Client: The target is bacterial 7,8-dihydroneopterin aldolase.

Target sequence: MADDIIRIRNMRFYAYHGLFPEENTLGQQFEVDVEILGAFEGWAEHGENPDFTKVEGAVNYPEVYDLVNGIVTGERFGLVESLADRLITSIQDTFGVNRLIVRVRKPNPPVPAQFDGIEVEVSRGLD

Starting nanobody, numbered sequentially along the chain: QVQLVESGGGLVQPRGSLRLSCAASGFTDGILRMSWYRQAPGKEREMVSTIYIKAGVTNYSDSVKGRFTISRDNAKNTVYLHMNSLKPEDTAVYYCNARRKRDEPWGQGTQVTVSS

Predicted starting complex, target first:
């Protein structure tokens, strides 16, 4: 069975998550992706002005962004894995979506390593 | 149907405080989020603060962040807006709004006036 996907790509926030004191005081950029799996076959029949609330599986992207922003900028976690877990659980519970992926990135963490940052990916309902 | 009733508005001096209440009644299951909006005369209605019910996540507009706090009393189906360090610019009618799966009801509004 093919899975269709809607992606909210590369939401960017300035926040203070991390175990290092520098992260907690200076902050850094975080990047978040949200992917929600569904099946959109036949959705063209909804036409121009569907009642959004009656389209099973429809996602209100502005509300997803708002929820993510509230967590990333309004809460603090030591581990990026914990932030990702909080995000995916909250999205699942709030919007009633069953199959989704969340990715959280620190593109420029304050470490003397030469890489493109770190990324944590968590998923629900895949398998 | 959900009915929303705001209360707690009034006249307050600059740098004062107020607490607004929004009581939800009727069929309150399935409320995704509750929000405060405000509208000053001649201006567009703007979001002030939101609370997502299941996750407990709160969000604020930049103009009120650090001064206002949204909270919820689970036992009373009531959402509060705690307003501190009030400014004349906060003068507006404040509206409670709820987002449900099928509708987005509004309250009648409560006037907040911050006199200089």
């Amino acid at each position: 069975m093919a899975d269709d996907i809607i992606r909210i790509r590369n939401m960017r926030f300035y926040a203070y998550h991390g175990l290092f004191p520098e992260e907690n005081t200076l902050g850094q950029q975080f990047e978040v992706d949200v992917e929600i799996l569904g099946a959109f076959e036949g959705w063209a029949e909804h036409g121009e002005n569907p009642d959004f609330t009656k389209v099973e599986g429809a996602v209100n992207y502005p509300e997803v962004y708002d929820l993510v922003n509230g967590i990333v900028t309004g809460e603090r976690f030591g581990l990026v894995e914990s932030l990702a877990d909080r995000l995916i659980t909250s999205i699942q519970d709030t919007f009633g979506v069953n199959r989704l992926i969340v990715r959280v990135r620190k593109p420029n963490p304050p470490v003397p390593a030469q890489f493109d940052g770190i990324e944590v990916e968590v998923s629900r309902g895949l398998d | 149907q959900v009915q929303l009733v705001e209360s707690g508005g009034g006249l307050v001096q600059p740098r004062g405080s107020l607490r607004l209440s929004c009581a939800a009644s009727g069929f309150t299951d399935g409320i995704l989020r509750m929000s405060w909006y405000r509208q000053a005369p001649g201006k567009e209605r703007e979001m002030v603060s939101t609370i997502y019910i299941k996750a407990g996540v709160t969000n604020y507009s930049d103009s009120v962040k650090g001064r206002f706090t949204i909270s919820r009393d689970n036992a009373k189906n009531t959402v509060y807006l705690h307003m501190n360090s009030l400014k004349p610019e906060d003068t507006a009618v404040y509206y409670c709004n709820a987002r449900r799966k099928r509708d987005e009801p509004w309250g009648q509004g409560t006037q907040v006036t911050v006199s200089s």

Consultant: Every structure and outcome here is a computational prediction, and none comes from an experiment.

Client: What happens if the nanobody takes T50K and Y52K?

Consultant: The pair is predicted to weaken binding greatly. In the starting design, our template, Tyr52 of CDR2 hydrogen-bonds to the target's Asp66 and rests against it and Leu67, while Thr50 only grazes Asp66. The variant has no reliable pose, but lysine's charge may be poor compensation for losing the ring.

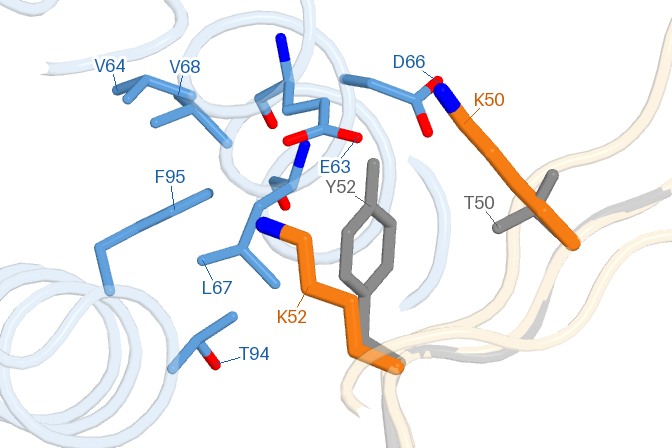
Y52K and T50K overlaid on the template's pose near target Asp66 and Leu67, with old side chains gray, new ones orange and target residues blue. Here and below, any dashes link polar atoms that lie close in one sampled model; the text counts only contacts that most of the models share.

Client: What about A55G with R99S?

Consultant: That design is expected to reduce affinity. Position 55 in CDR2 keeps its backbone hydrogen bond to the target's Arg86. In CDR3, Arg99 packed and formed a salt bridge with target Glu63, whereas serine offers only a hydrogen bond. The binder's Glu104 also ends up near Glu63, so lost attraction and added repulsion are plausible causes.

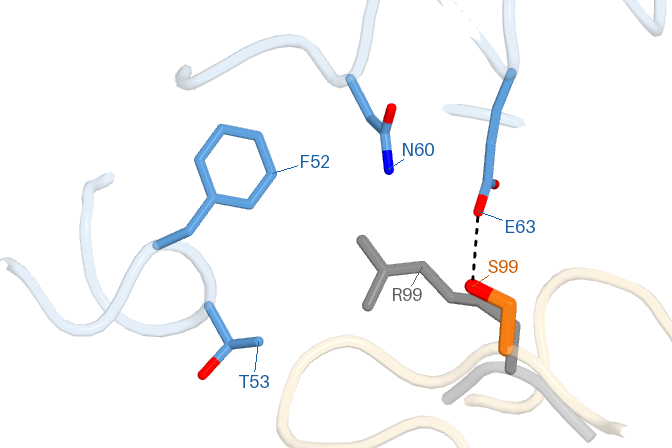
R99S with target Phe52, Thr53, Asn60 and Glu63.

Client: And Y52Q, K101N and R102A together?

Consultant: A large drop in affinity is expected, and the complex cannot be placed with confidence. Lys101 and Arg102 of CDR3 only brush the target's Thr53, so I suspect the loss of Tyr52 more. Glutamine can hydrogen-bond, but it has no broad ring to lay against target Leu67.

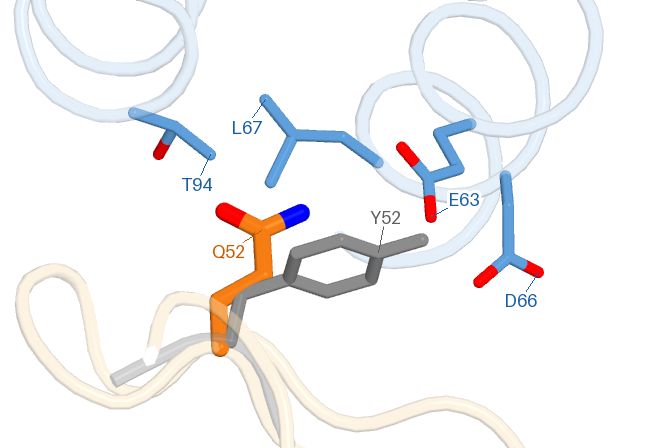
Y52Q superimposed on the template's pose, beside target Glu63, Asp66 and Leu67.

Client: How do T50R and R102K fare?

Consultant: They are predicted to weaken binding. Arg50 gains a salt bridge to target Asp66, and Lys102 a backbone hydrogen bond to target Thr53. However, the binder loses Asn59's hydrogen bond to the Asp66 side chain, Leu32's packing with target Phe95 and Arg99's packing with target Glu63. The new bonds seem to cost more than they return.

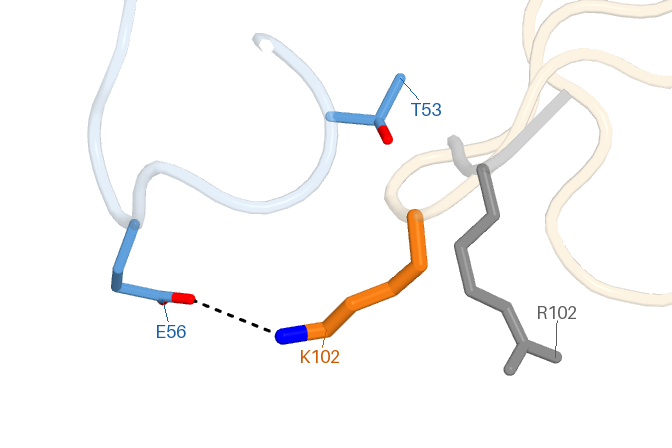
R102K near target Thr53 and Glu56.

Client: Suppose the substitutions are L32N and A55H.

Consultant: Affinity is expected to fall. His55 adds hydrogen bonds to the target's Arg86 and Asp93 and lies against Ser90 and Asp93. In CDR1, though, Asn32 trades leucine's packing against target Thr94 and Phe95 for a hydrogen bond to the Thr94 backbone, and the binder's Arg99 stops packing against target Glu63. The extra polar bonds may not repay that lost packing.

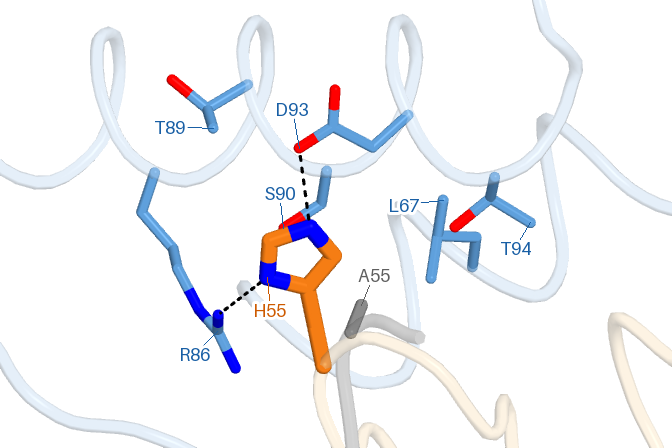
A55H among target Arg86, Ser90 and Asp93.

Client: What do T50I, Y52L and K101D do?

Consultant: Binding is predicted to weaken sharply, with no dependable model of the complex. Leucine keeps position 52 hydrophobic but cannot make tyrosine's hydrogen bond to target Asp66. The binder's Asp101 also adds negative charge toward an acidic surface, so several causes are possible.

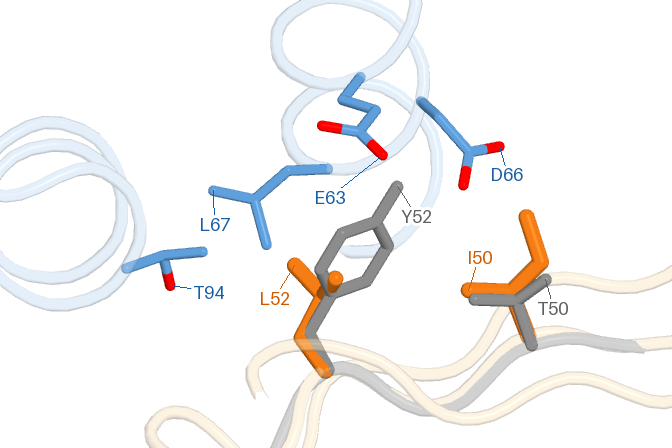
Y52L and T50I placed on the template's pose, near target Asp66 and Leu67.

Client: How about L32N, A55S and R99Y?

Consultant: This combination is expected to reduce affinity severely. No trustworthy pose emerges, so I can only reason from the template. Asparagine removes the hydrophobic side chain beside target Phe95, and tyrosine cannot replace arginine's salt bridge to target Glu63. Any effect of the binder's Ser55 is hidden among those changes.

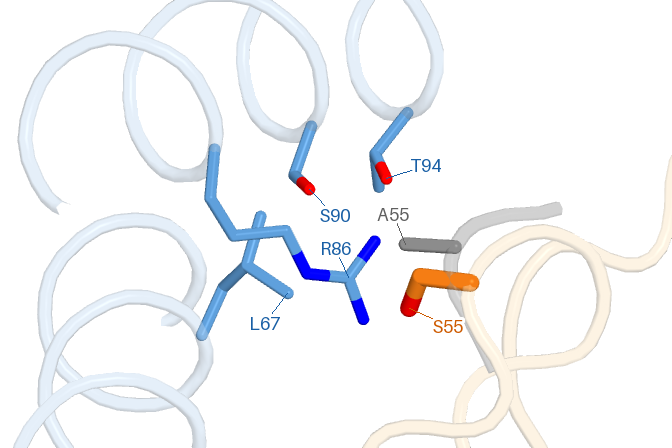
A55S with target Leu67, Arg86, Ser90 and Thr94.

Client: What follows from Y52F, A55S and V57Y?

Consultant: Much weaker binding is predicted, without a settled pose. Phenylalanine lacks the hydroxyl that lets Tyr52 bond to target Asp66. Val57 in CDR2 sits against the target's Leu67, Gly70 and Ile71, a stretch of helix where a tyrosine may be too bulky.

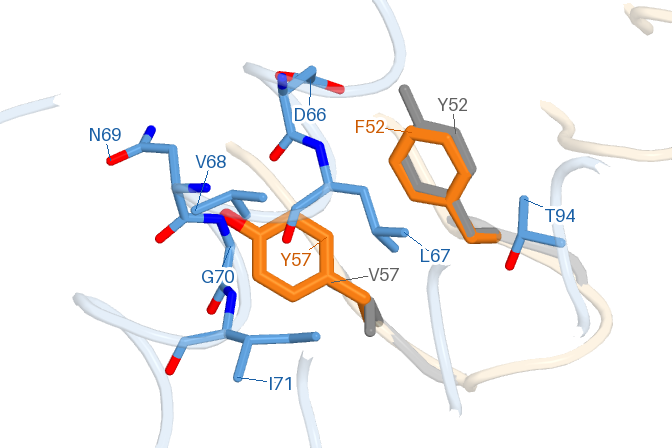
V57Y and Y52F overlaid on the template's pose, along target Asp66, Leu67, Gly70 and Ile71.

Client: What is the prediction for L32I, M34I and N59R?

Consultant: They are predicted to strengthen binding, and this design becomes the template. In CDR2, Asn59 hydrogen-bonded to the side chain and backbone of target Asp66. Arg59 keeps the backbone bond, forms a salt bridge with Asp66 and extends along the target's Asn69 and Gly70.

The binder's Ile32 retains contact with target Phe95 but not Thr94, and position 34 has no lasting target contact before or after. Arginine's charge and reach are the likeliest explanation, although the substitutions are not separated.

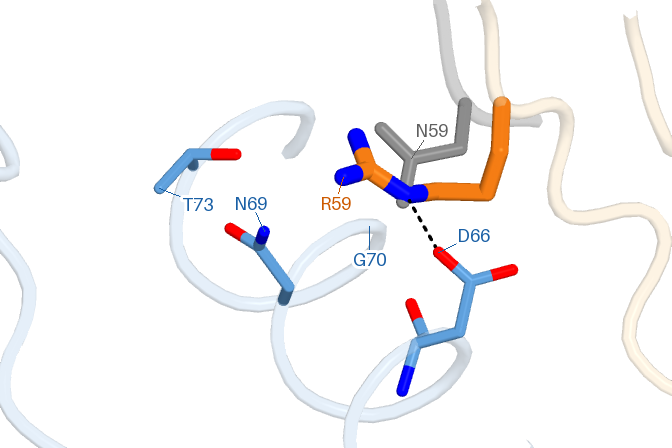
N59R beside target Asp66, Asn69, Gly70 and Thr73.

Client: From there, what about A55D, R59L and R102L?

Consultant: That set is expected to reduce affinity. Asp55 gains a salt bridge to target Arg86 and a hydrogen bond to Ser90, and Leu102 settles against target Thr53. Leu59 covers the same target residues as arginine but makes neither the salt bridge nor the backbone bond to Asp66.

The binder's Tyr52 also shifts its hydrogen bond from target Asp66 to Glu63, while Ile32 and Arg99 lose packing. The grip around Asp66 may matter more than the gains elsewhere.

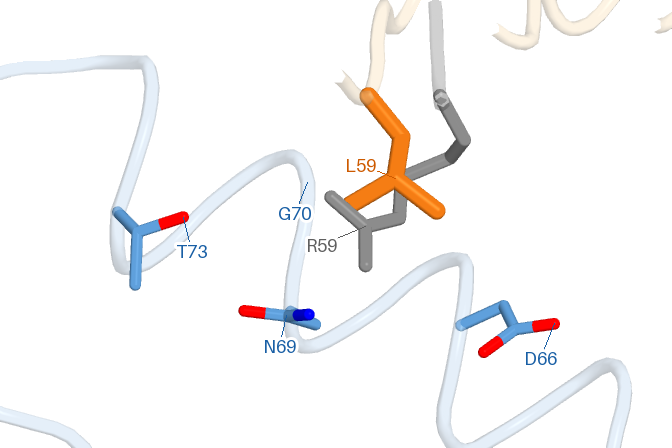
R59L with target Asp66, Asn69 and Gly70.

Client: And if the template takes I32L, V57G and R59N?

Consultant: A steep loss of affinity is expected, and the binding pose becomes uncertain. Positions 32 and 59 revert to their starting residues, giving up Arg59's salt bridge to target Asp66. The starting design had a defined pose with those residues, which casts suspicion on Gly57: it has no side chain to cover the target's Leu67, Gly70 and Ile71.

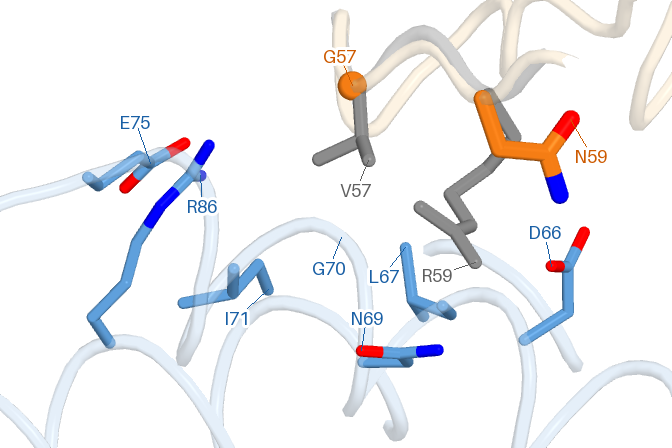
R59N and V57G superimposed on the template's pose, near target Asp66, Leu67, Gly70 and Ile71.

Client: Where do Y52F, A55G and R59I lead?

Consultant: They are predicted to weaken binding substantially. Phe52 nestles against the target's Glu63, Asp66, Leu67 and Thr94, but neither it nor Ile59 can make the former side-chain bonds to Asp66. Gly55 loses the backbone bond to target Arg86, and Ile32 leaves target Phe95. Nonpolar contact alone seems a poor match for a buried acid.

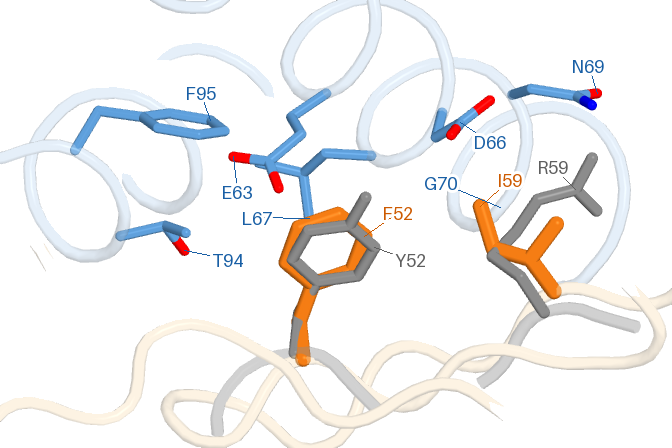
Y52F and R59I around target Glu63, Asp66, Leu67 and Thr94.

Client: What would D29F, I32L and K54H do?

Consultant: Affinity is expected to drop greatly, and no convincing pose is found. Asp29 in CDR1 has no consistent target contact, and Leu32 is the starting residue. Lys54 in CDR2 lies against the target's Asp93 and Thr94, where a shorter, mostly neutral histidine may fit less well. An effect of Phe29 on the binder's loop is also possible.

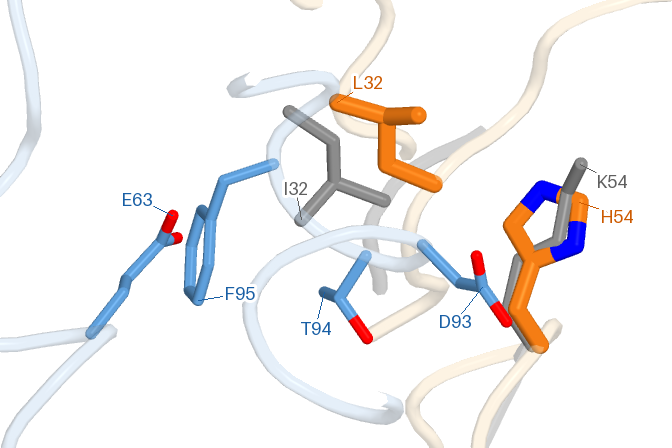
K54H and I32L near target Asp93, Thr94 and Phe95.

Client: How does R102N with D103Q turn out?

Consultant: This pair is expected to enhance affinity, so it is carried forward as the template. In CDR3, Arg102 only skimmed the target's Thr53, Lys54 and Glu56, whereas Asn102 rests against target Phe52. Asp103 grazed target Thr53, and Gln103 makes no persistent contact. The closer fit at this target loop may help, as may removing an acid near an acidic surface, but neither substitution can be credited alone.

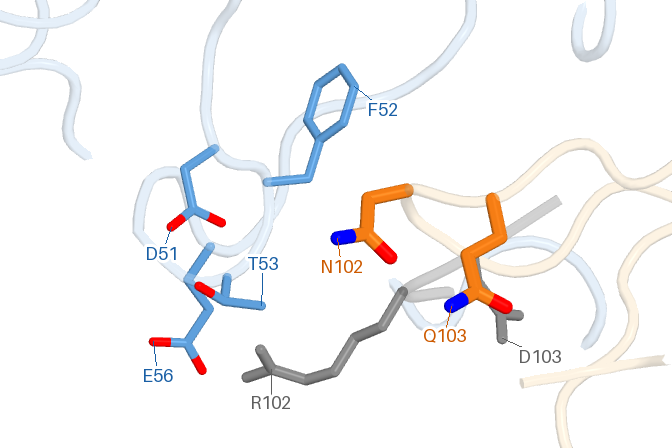
R102N and D103Q beside target Asp51, Phe52, Thr53 and Glu56.

Client: What about Y52V and V57W?

Consultant: The prediction is for far weaker binding, with no reliable placement on the target. Valine at 52 gives up both the ring and the hydrogen bond to target Asp66. Tryptophan at 57 probably crowds the helix at target Gly70 and Ile71, where the compact valine fits.

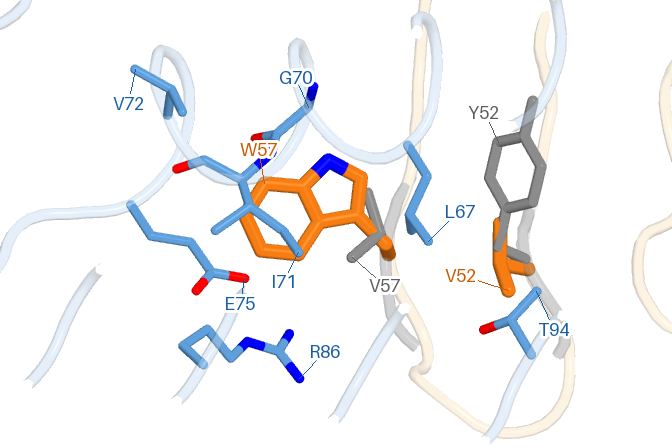
V57W and Y52V placed on the template's pose, by target Leu67, Gly70 and Ile71.

Client: And I32F with R99F?

Consultant: These are expected to reduce affinity heavily, leaving the pose unresolved. Phe99 cannot form arginine's salt bridge with target Glu63. Phe32 remains hydrophobic, but its ring may be too large for the space isoleucine occupies beside target Phe95.

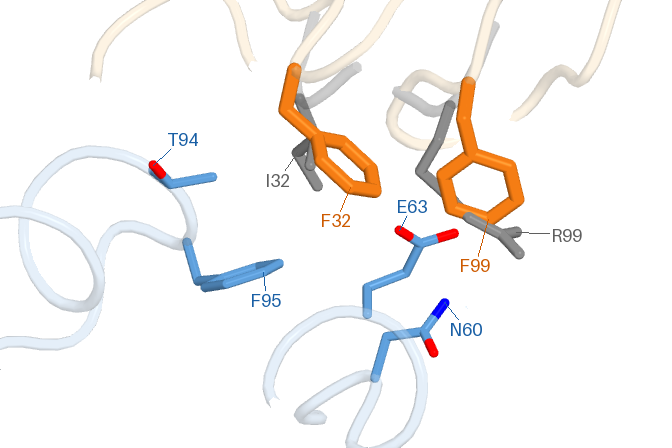
I32F and R99F with target Asn60, Glu63, Thr94 and Phe95.

Client: What comes of R33Y, R59N and R99K?

Consultant: Binding is predicted to weaken by a wide margin. Lys99 preserves a salt bridge to target Glu63, but Tyr33 in CDR1 replaces Arg33's salt bridge to that residue with a hydrogen bond and packing. Asn59 hardly reaches target Asp66. The binder also loses Tyr52's bond to Asp66 and Asn102's contact with target Phe52. Loosening the hold on both acids at once probably explains the result.

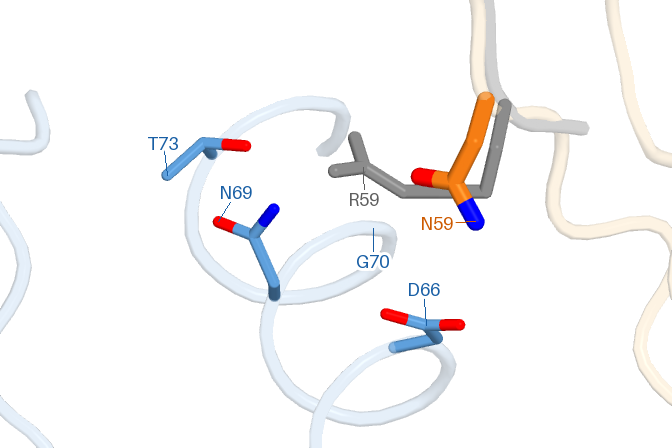
R59N near target Asp66, Asn69 and Gly70.

Client: What do Y52M and K54Y give?

Consultant: A large reduction in affinity is expected, again without a credible pose. Methionine could cover target Leu67 but lacks tyrosine's hydroxyl for Asp66. Tyr54 removes a flexible, positive side chain from beside target Asp93. Either change could contribute.

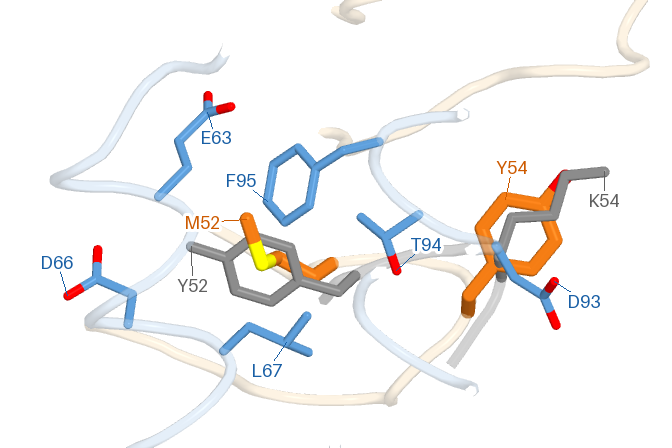
Y52M and K54Y overlaid on the template's pose, near target Asp66, Leu67, Asp93 and Thr94.

Client: Which design comes out best overall?

Consultant: The one carrying L32I, M34I, N59R, R102N and D103Q. It is predicted to bind much more strongly than the starting nanobody, and its interface is modelled with confidence.

Final sequence: QVQLVESGGGLVQPRGSLRLSCAASGFTDGIIRISWYRQAPGKEREMVSTIYIKAGVTRYSDSVKGRFTISRDNAKNTVYLHMNSLKPEDTAVYYCNARRKNQEPWGQGTQVTVSS

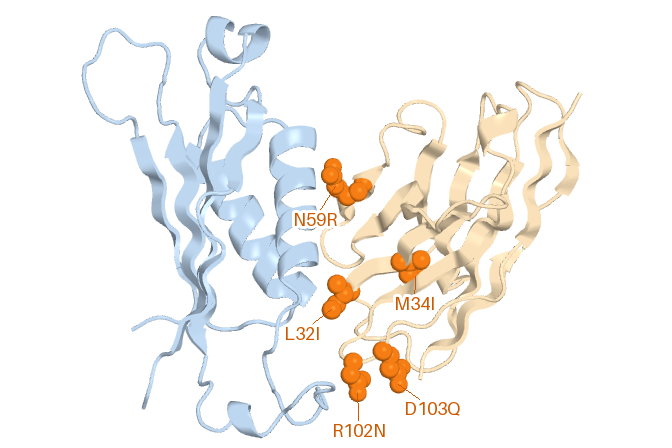
The whole final complex, with the target pale blue, the binder pale orange and side chains that differ from the start as orange spheres.

Client: So what does this target want from a binder?

Consultant: The predictions favor positive charge at the target's two helical acids: the binder's Arg33 and Arg99 at Glu63, and Arg59 at Asp66. They also favor Tyr52, which combines a hydrogen bond to target Asp66 with packing against Leu67. Every design replacing it is predicted to bind far more weakly, though each carries other substitutions too.

Around that core, they favor compact hydrophobic side chains, with Val57 against target Leu67, Gly70 and Ile71, and Ile32 against target Phe95. The binder's Lys54 lies along target Asp93 and Thr94, Ala55 offers its backbone to target Arg86, and Asn102 meets target Phe52.

The designs argue against neutralizing the arginines that meet those acids, putting large rings at 32 or 57, or stripping 57 to glycine. New polar bonds at 50 or 55 bring no predicted gain in designs that also lose the established contacts.